# A nanobody against a single-stranded DNA-binding protein

The surface this nanobody covers is made mostly of strands and their adjoining loops, with aromatic side chains set among charged and polar ones. It belongs to a single-stranded DNA-binding protein from the Chryseobacterium group. All structures and binding changes here come from computation, and none is measured.

Target sequence: MSLRNKVTLIGHTGKEVEIFNYENGNKQATVSIATNDYYTKANGEKVEETQWHNLVAYGKTAEVMEKYMPKGKEIAIEGKLTYRSYDDKDGVKRMITEIRVEELVLLGSK

Starting nanobody: QVQLVESGGGLVQPGRSLRLSCAASGYDSSRFLMAWYRQAPGKQRELVASINDFDDLYYADSVKGRFTISRDNGKNTVYLQMNSLKPEDTAVYYCNVPLLDYWGQGTQVTVSS

Residues are numbered sequentially along each chain, without an antibody numbering scheme. Each step makes substitutions in the template, the best binder so far, and is compared with it.

## Step 1. Position 31

Q: Does predicted binding rise after p.Arg31Glu in CDR1?

A: Yes, it rises. Binder Arg31 lies against target Arg84 and hydrogen-bonds to the backbone of target Tyr83. Glutamate gives up both contacts but keeps the bond from its own backbone to Arg84. Removing a positive charge beside the target's arginine probably helps, though contacts also shift elsewhere. Glu31 enters the template.

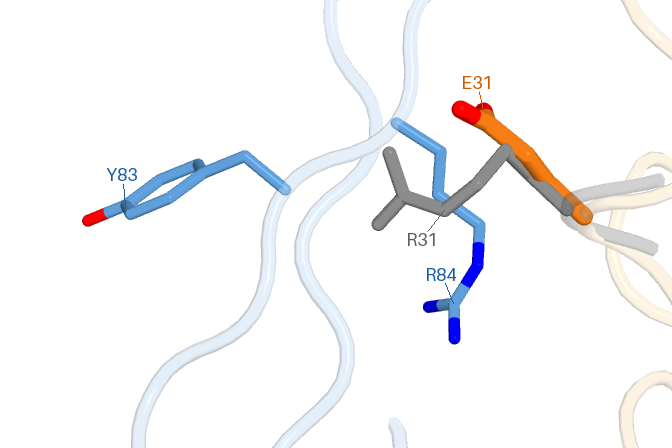
The p.Arg31Glu substitution beside target Tyr83 and Arg84, with the old side chain gray, the new one orange and target residues blue. Each close-up shows one of several predicted models, with close polar atoms joined by dashes; only those that persist from model to model count as bonds in the text.

## Step 2. Positions 29 and 32

Q: Do p.Ser29Ile and p.Phe32Tyr in CDR1 improve predicted binding, or are they a liability?

A: They improve it. Binder residue 29 has no lasting target contact before or after. At 32, tyrosine stays against target Arg84, leaves Ile96 and adds a hydrogen bond to the backbone of Ser85. This step cannot apportion the gain between the substitutions, and both are carried forward.

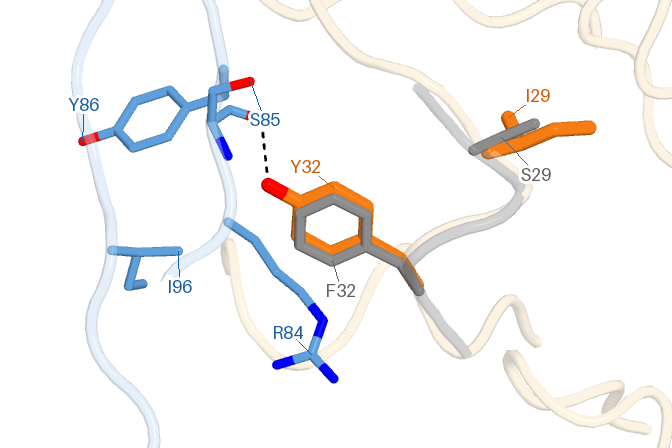
The p.Phe32Tyr and p.Ser29Ile substitutions, with target Arg84, Ser85, Tyr86 and Ile96.

## Step 3. Position 32

Q: Were the binder to carry p.Tyr32Ser, how would it fare against the template?

A: Likely far worse. Serine only grazes target Arg84 and loses the bond to Ser85. An aromatic ring offers arginine a broad face to rest on, which a short side chain presumably cannot replace. Tyr32 stays.

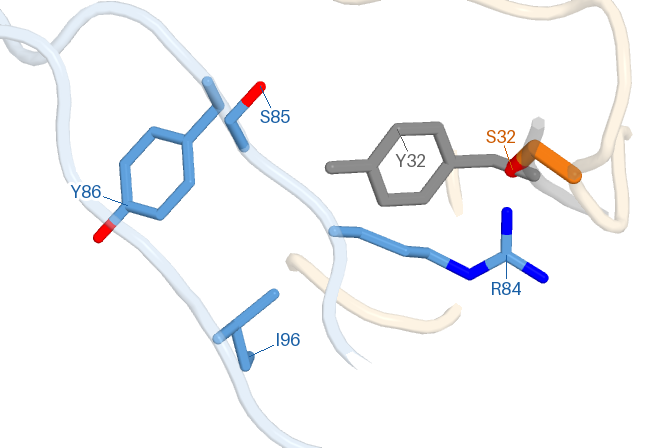
The p.Tyr32Ser substitution near target Arg84, Ser85, Tyr86 and Ile96.

## Step 4. Position 99

Q: Does predicted binding rise after p.Leu99Phe in CDR3?

A: No, it falls. Binder Leu99 nestles against target Asn54, Ile96 and Glu98. Phenylalanine loses Asn54, and the binder's hydrogen bonds to target Glu18 and Tyr22 disappear too. The rigid ring may fit poorly enough to shift the binder. Leu99 is kept.

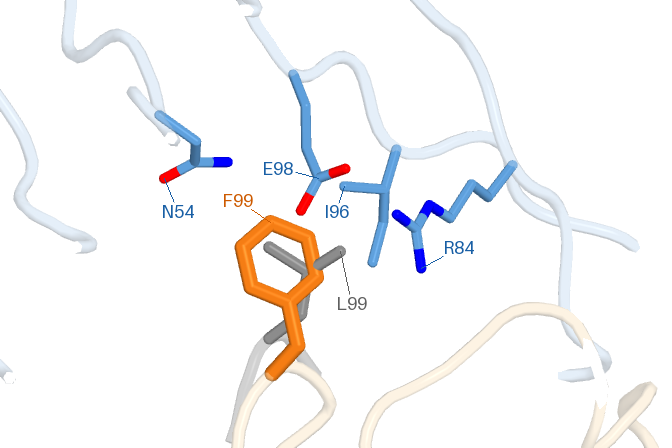
The p.Leu99Phe substitution among target Asn54, Arg84, Ile96 and Glu98.

## Step 5. Position 99

Q: Does p.Leu99Gly improve predicted binding, or is it a liability?

A: It is a severe liability. The model cannot place this variant reliably, so its contacts are unknown. Glycine removes the side chain that meets target Asn54, Ile96 and Glu98, and may also loosen CDR3. The template is unchanged.

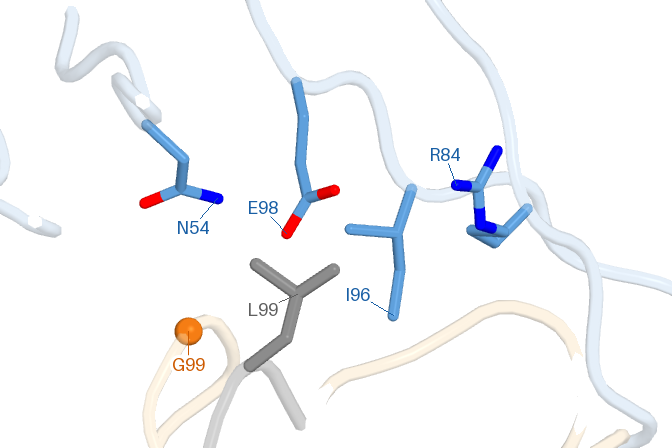
The p.Leu99Gly substitution, with target Asn54, Arg84, Ile96 and Glu98.

## Step 6. Position 100

Q: How would a binder carrying p.Leu100Val in CDR3 compare with the template?

A: Likely far worse. Binder Leu100 rests on target Tyr86 and Ile96, while the valine variant yields no trustworthy complex. Valine is also hydrophobic, but it is shorter and branches nearer the backbone, so reach and shape may matter here. Leu100 remains.

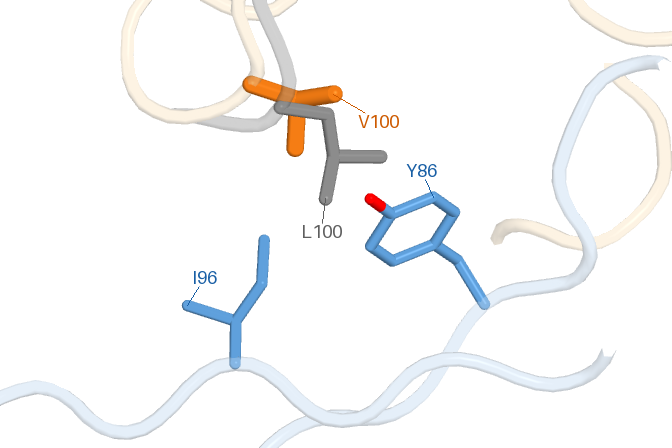
The p.Leu100Val substitution beside target Tyr86 and Ile96.

## Step 7. Positions 32 and 57

Q: Does predicted binding rise after p.Tyr32Asn in CDR1 and p.Leu57Phe in CDR2?

A: No, it falls steeply, and the binder's placement becomes uncertain. In the template, Tyr32 engages target Arg84 and Ser85, and Leu57 bonds backbone to backbone with target Glu23. Losing the ring at 32 could suffice, as step 3 suggests, but the effect of Phe57 cannot be separated. Neither is adopted.

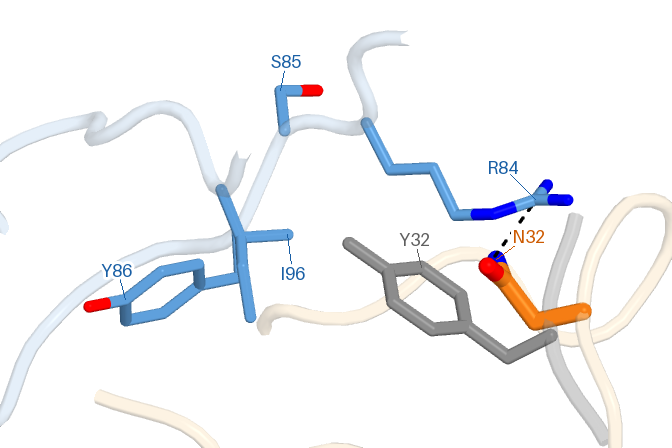
The p.Tyr32Asn substitution, with target Arg84, Ser85, Tyr86 and Ile96.

## Step 8. Position 26

Q: Is p.Gly26Leu in CDR1 an improvement to predicted binding, or a liability?

A: A major liability. Binder Gly26 forms a backbone hydrogen bond with the backbone of target Asp87, and with leucine no dependable complex emerges. A side chain may crowd this close approach or disfavor a backbone shape that glycine adopts easily. Gly26 stays.

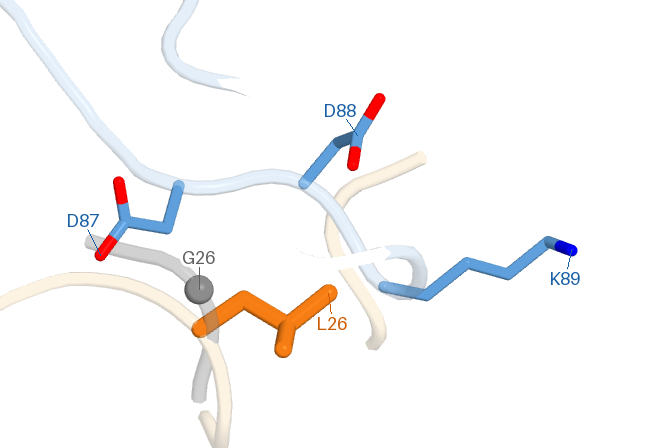
The p.Gly26Leu substitution near target Asp87, Asp88 and Lys89.

## Step 9. Position 26

Q: Were the binder to carry p.Gly26Glu, how would it fare?

A: Likely far worse than the template, again with no reliable placement. Glutamate could be repelled by target Asp87 and Asp88. Since uncharged leucine does badly too, the simpler inference is that this backbone contact needs glycine's small size or flexibility. Glycine is retained.

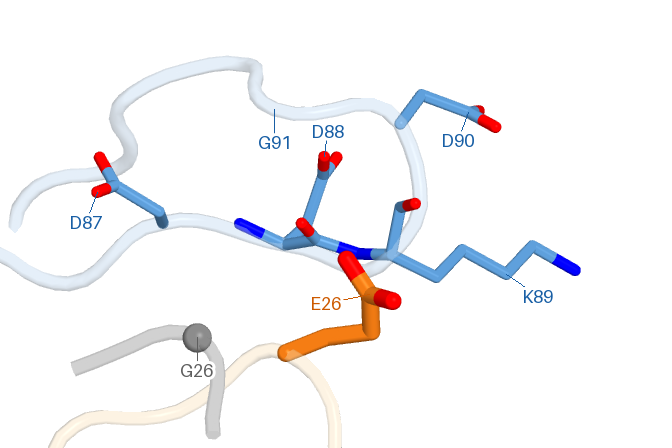
The p.Gly26Glu substitution by target Asp87, Asp88, Lys89, Asp90 and Gly91.

## Step 10. Position 50

Q: Does predicted binding rise after p.Ser50Arg in CDR2?

A: No, it falls. Binder Ser50 touches target Phe20, and arginine extends to Tyr22 as well. However, binder Leu33 loses Phe20, and the bonds from binder Tyr37 to target Glu18 and binder Gln1 to target Asp88 vanish. The long side chain seems to unsettle other contacts, and Ser50 is kept.

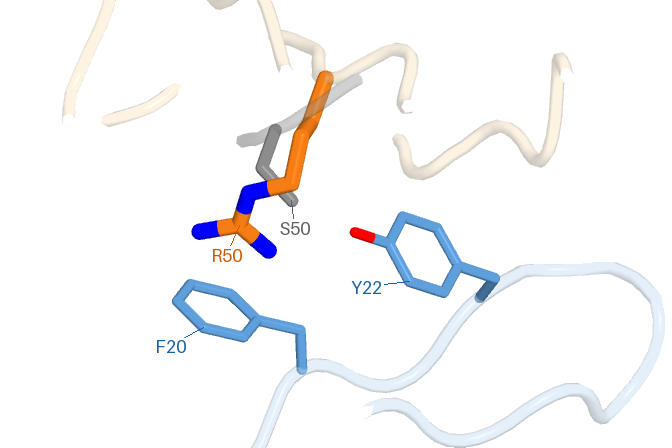
The p.Ser50Arg substitution beside target Phe20 and Tyr22.

## Step 11. Positions 33 and 50

Q: Do p.Leu33Ala in CDR1 and p.Ser50Pro in CDR2 improve predicted binding, or are they a liability?

A: They are a heavy liability. Alanine loses leucine's hold on target Phe20. Proline meets both Phe20 and Tyr22, but binder Asn52 no longer hydrogen-bonds to Tyr22. Lost hydrophobic contact, a backbone strained by proline, or both could be responsible. The template keeps Leu33 and Ser50.

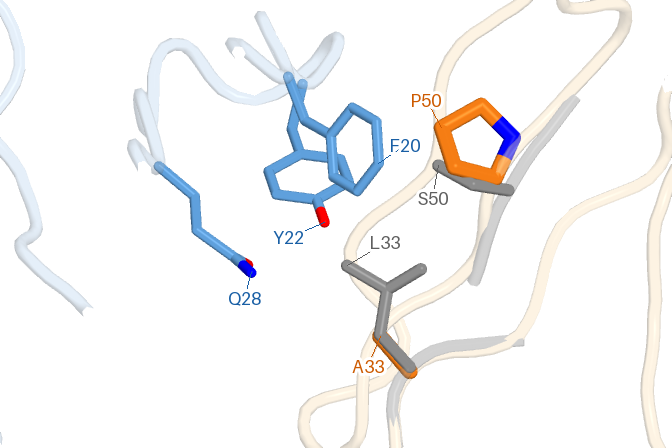
The p.Ser50Pro and p.Leu33Ala substitutions, with target Phe20, Tyr22 and Gln28.

## Step 12. Position 58

Q: With p.Tyr58Gly in CDR2, how would the binder fare against the template?

A: Likely far better. The binder's Tyr58 leans on target Tyr22, whereas glycine only brushes Asn21, Tyr22 and Glu23. Binder Pro98 now reaches target Phe20, and binder Asn52 loses its bond to Tyr22. These contacts do not readily explain so large a gain, but removing bulk may let the binder settle more comfortably. Gly58 joins the template.

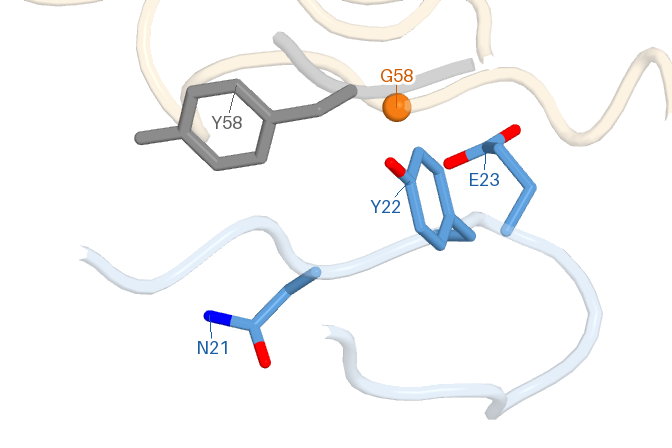
The p.Tyr58Gly substitution alongside target Asn21, Tyr22 and Glu23.

## Step 13. Position 32

Q: Does predicted binding rise after p.Tyr32Arg?

A: No, it drops sharply. The new arginine still touches target Arg84, but brings like charges together and loses the bond to Ser85. Binder Glu31 also lets go of Arg84, and binder Tyr27 leaves target Tyr86. Repulsion plausibly compounds the loss of the ring. Tyr32 remains.

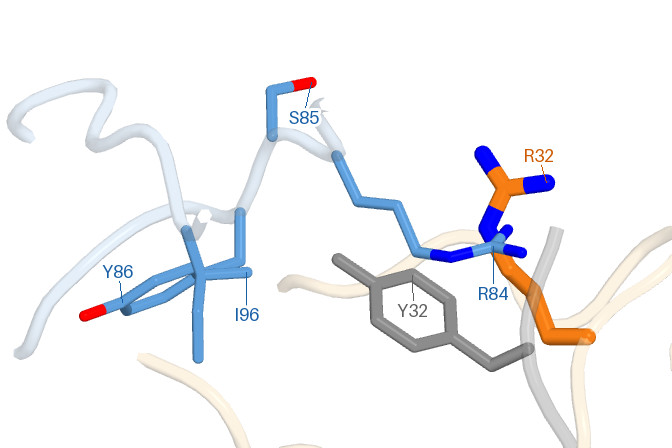
The p.Tyr32Arg substitution near target Arg84, Ser85, Tyr86 and Ile96.

## Step 14. Position 33

Q: Does p.Leu33Tyr improve predicted binding, or is it a liability?

A: Neither; it is about neutral. Tyrosine keeps leucine's contact with target Phe20, extends to Gln28, Thr30 and Glu98, and hydrogen-bonds to Glu98. Meanwhile, binder Asn52 loses its bond to target Gln28. There seems to be room for a ring, with gains and losses roughly cancelling. Leu33 stays.

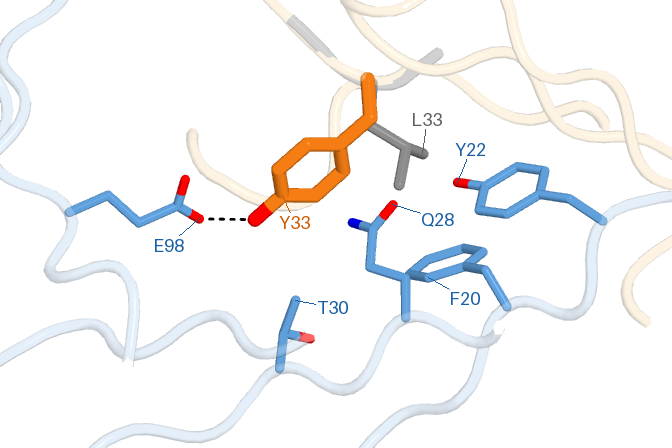
The p.Leu33Tyr substitution among target Phe20, Tyr22, Gln28, Thr30 and Glu98.

## Step 15. Positions 31 and 58

Q: Were the binder to carry p.Glu31Leu and p.Gly58Gln, how would it compare with the template?

A: Likely far worse. Leu31 preserves the backbone bond to target Arg84 but lacks the negative charge. Gln58 presses against target Phe20, Asn21 and Tyr22, and binder Lys64 gains a salt bridge to target Glu23, yet binder Pro98 leaves Phe20. Renewed bulk at 58 as the cause would fit step 12, though the lost charge may contribute. Neither substitution is kept.

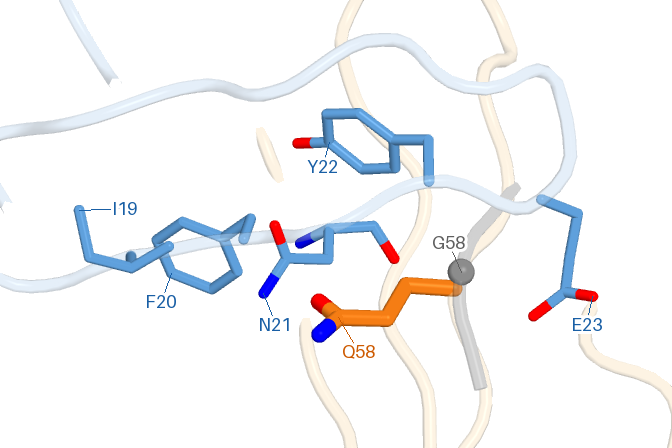
The p.Gly58Gln substitution along target Ile19, Phe20, Asn21, Tyr22 and Glu23.

## Step 16. Position 32

Q: Does predicted binding rise after p.Tyr32Phe?

A: No, it stays roughly flat. Phenylalanine lies against target Arg84 as tyrosine does, without the bond to Ser85, and binder Glu31 gains contact with Arg84. The ring therefore appears to matter more than the hydroxyl, which cautions against crediting that bond for step 2. The template retains Tyr32.

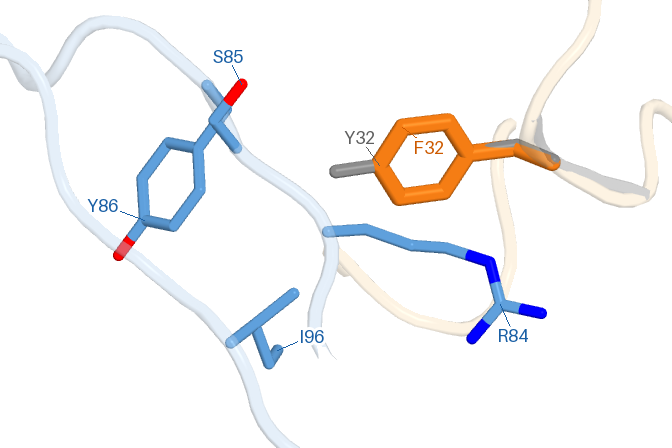
The p.Tyr32Phe substitution beside target Arg84, Ser85, Tyr86 and Ile96.

## Step 17. Position 99

Q: In the template that now carries Gly58, does p.Leu99Gly improve predicted binding, or is it a liability?

A: It is again a severe liability. Glycine holds none of leucine's contacts with target Asn54, Ile96 and Glu98. Although binder Tyr27 gains a bond to target Arg84, binder Glu31 and Asp53 lose their bond and salt bridge to it, and binder Tyr32 loses its bond to target Ser85. Leu99 seems to support the neighboring interface, and it stays.

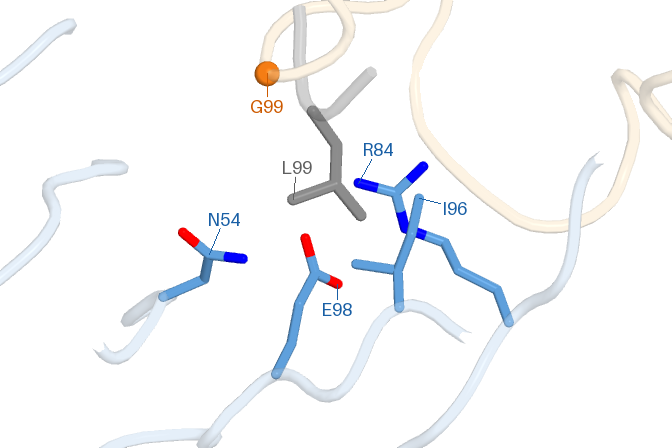
The p.Leu99Gly substitution near target Asn54, Arg84, Ile96 and Glu98.

## Step 18. Positions 50 and 52

Q: How would a binder carrying p.Ser50Gly and p.Asn52Ala in CDR2 fare against the template?

A: Likely far worse, with no dependable binding arrangement. In the template, Ser50 touches target Phe20, while Asn52 rests against target Tyr22 and hydrogen-bonds to Gln28. Trimming both side chains probably weakens this patch, but their shares are unknown. Neither substitution is adopted.

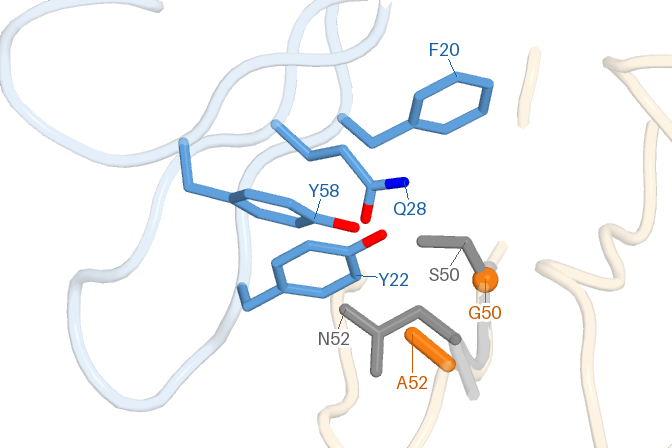
The p.Asn52Ala and p.Ser50Gly variant laid onto the template's pose, with target Phe20, Tyr22, Gln28 and Tyr58.

## What this target wants from a binder

The best design is the template from step 12, carrying p.Ser29Ile, p.Arg31Glu, p.Phe32Tyr and p.Tyr58Gly. It is predicted to bind far better than the starting nanobody, with a confidently modelled interface.

Final sequence: QVQLVESGGGLVQPGRSLRLSCAASGYDISEYLMAWYRQAPGKQRELVASINDFDDLGYADSVKGRFTISRDNGKNTVYLQMNSLKPEDTAVYYCNVPLLDYWGQGTQVTVSS

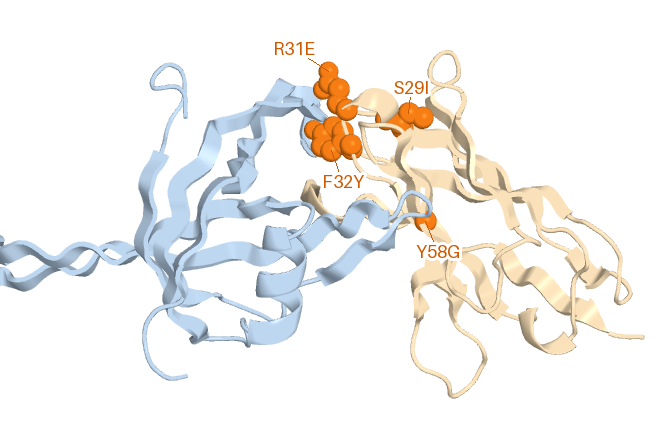
The whole final complex, with the target pale blue, the binder pale orange and side chains that differ from the start as orange spheres.

Around target Arg84, the predictions favor an aromatic ring at binder position 32, either tyrosine or phenylalanine, and glutamate over arginine at 31. Binder Asp53 supplies a salt bridge there. Against target Ile96 and its neighbors, they favor leucine at binder positions 99 and 100, and by the backbone of target Asp87, glycine at 26.

Along target Phe20 to Glu23, they favor glycine at binder position 58 and accept leucine or tyrosine at 33. Binder Ser50 and Asn52 are worth retaining, although Asn52 is never changed alone.

The predictions argue against positive charge beside target Arg84, loss of the ring at binder position 32, shrinking either CDR3 leucine, a ring at 99, and bulk at 26, 50 or 58. On this surface, a side chain that touches more of the target does not necessarily improve predicted binding.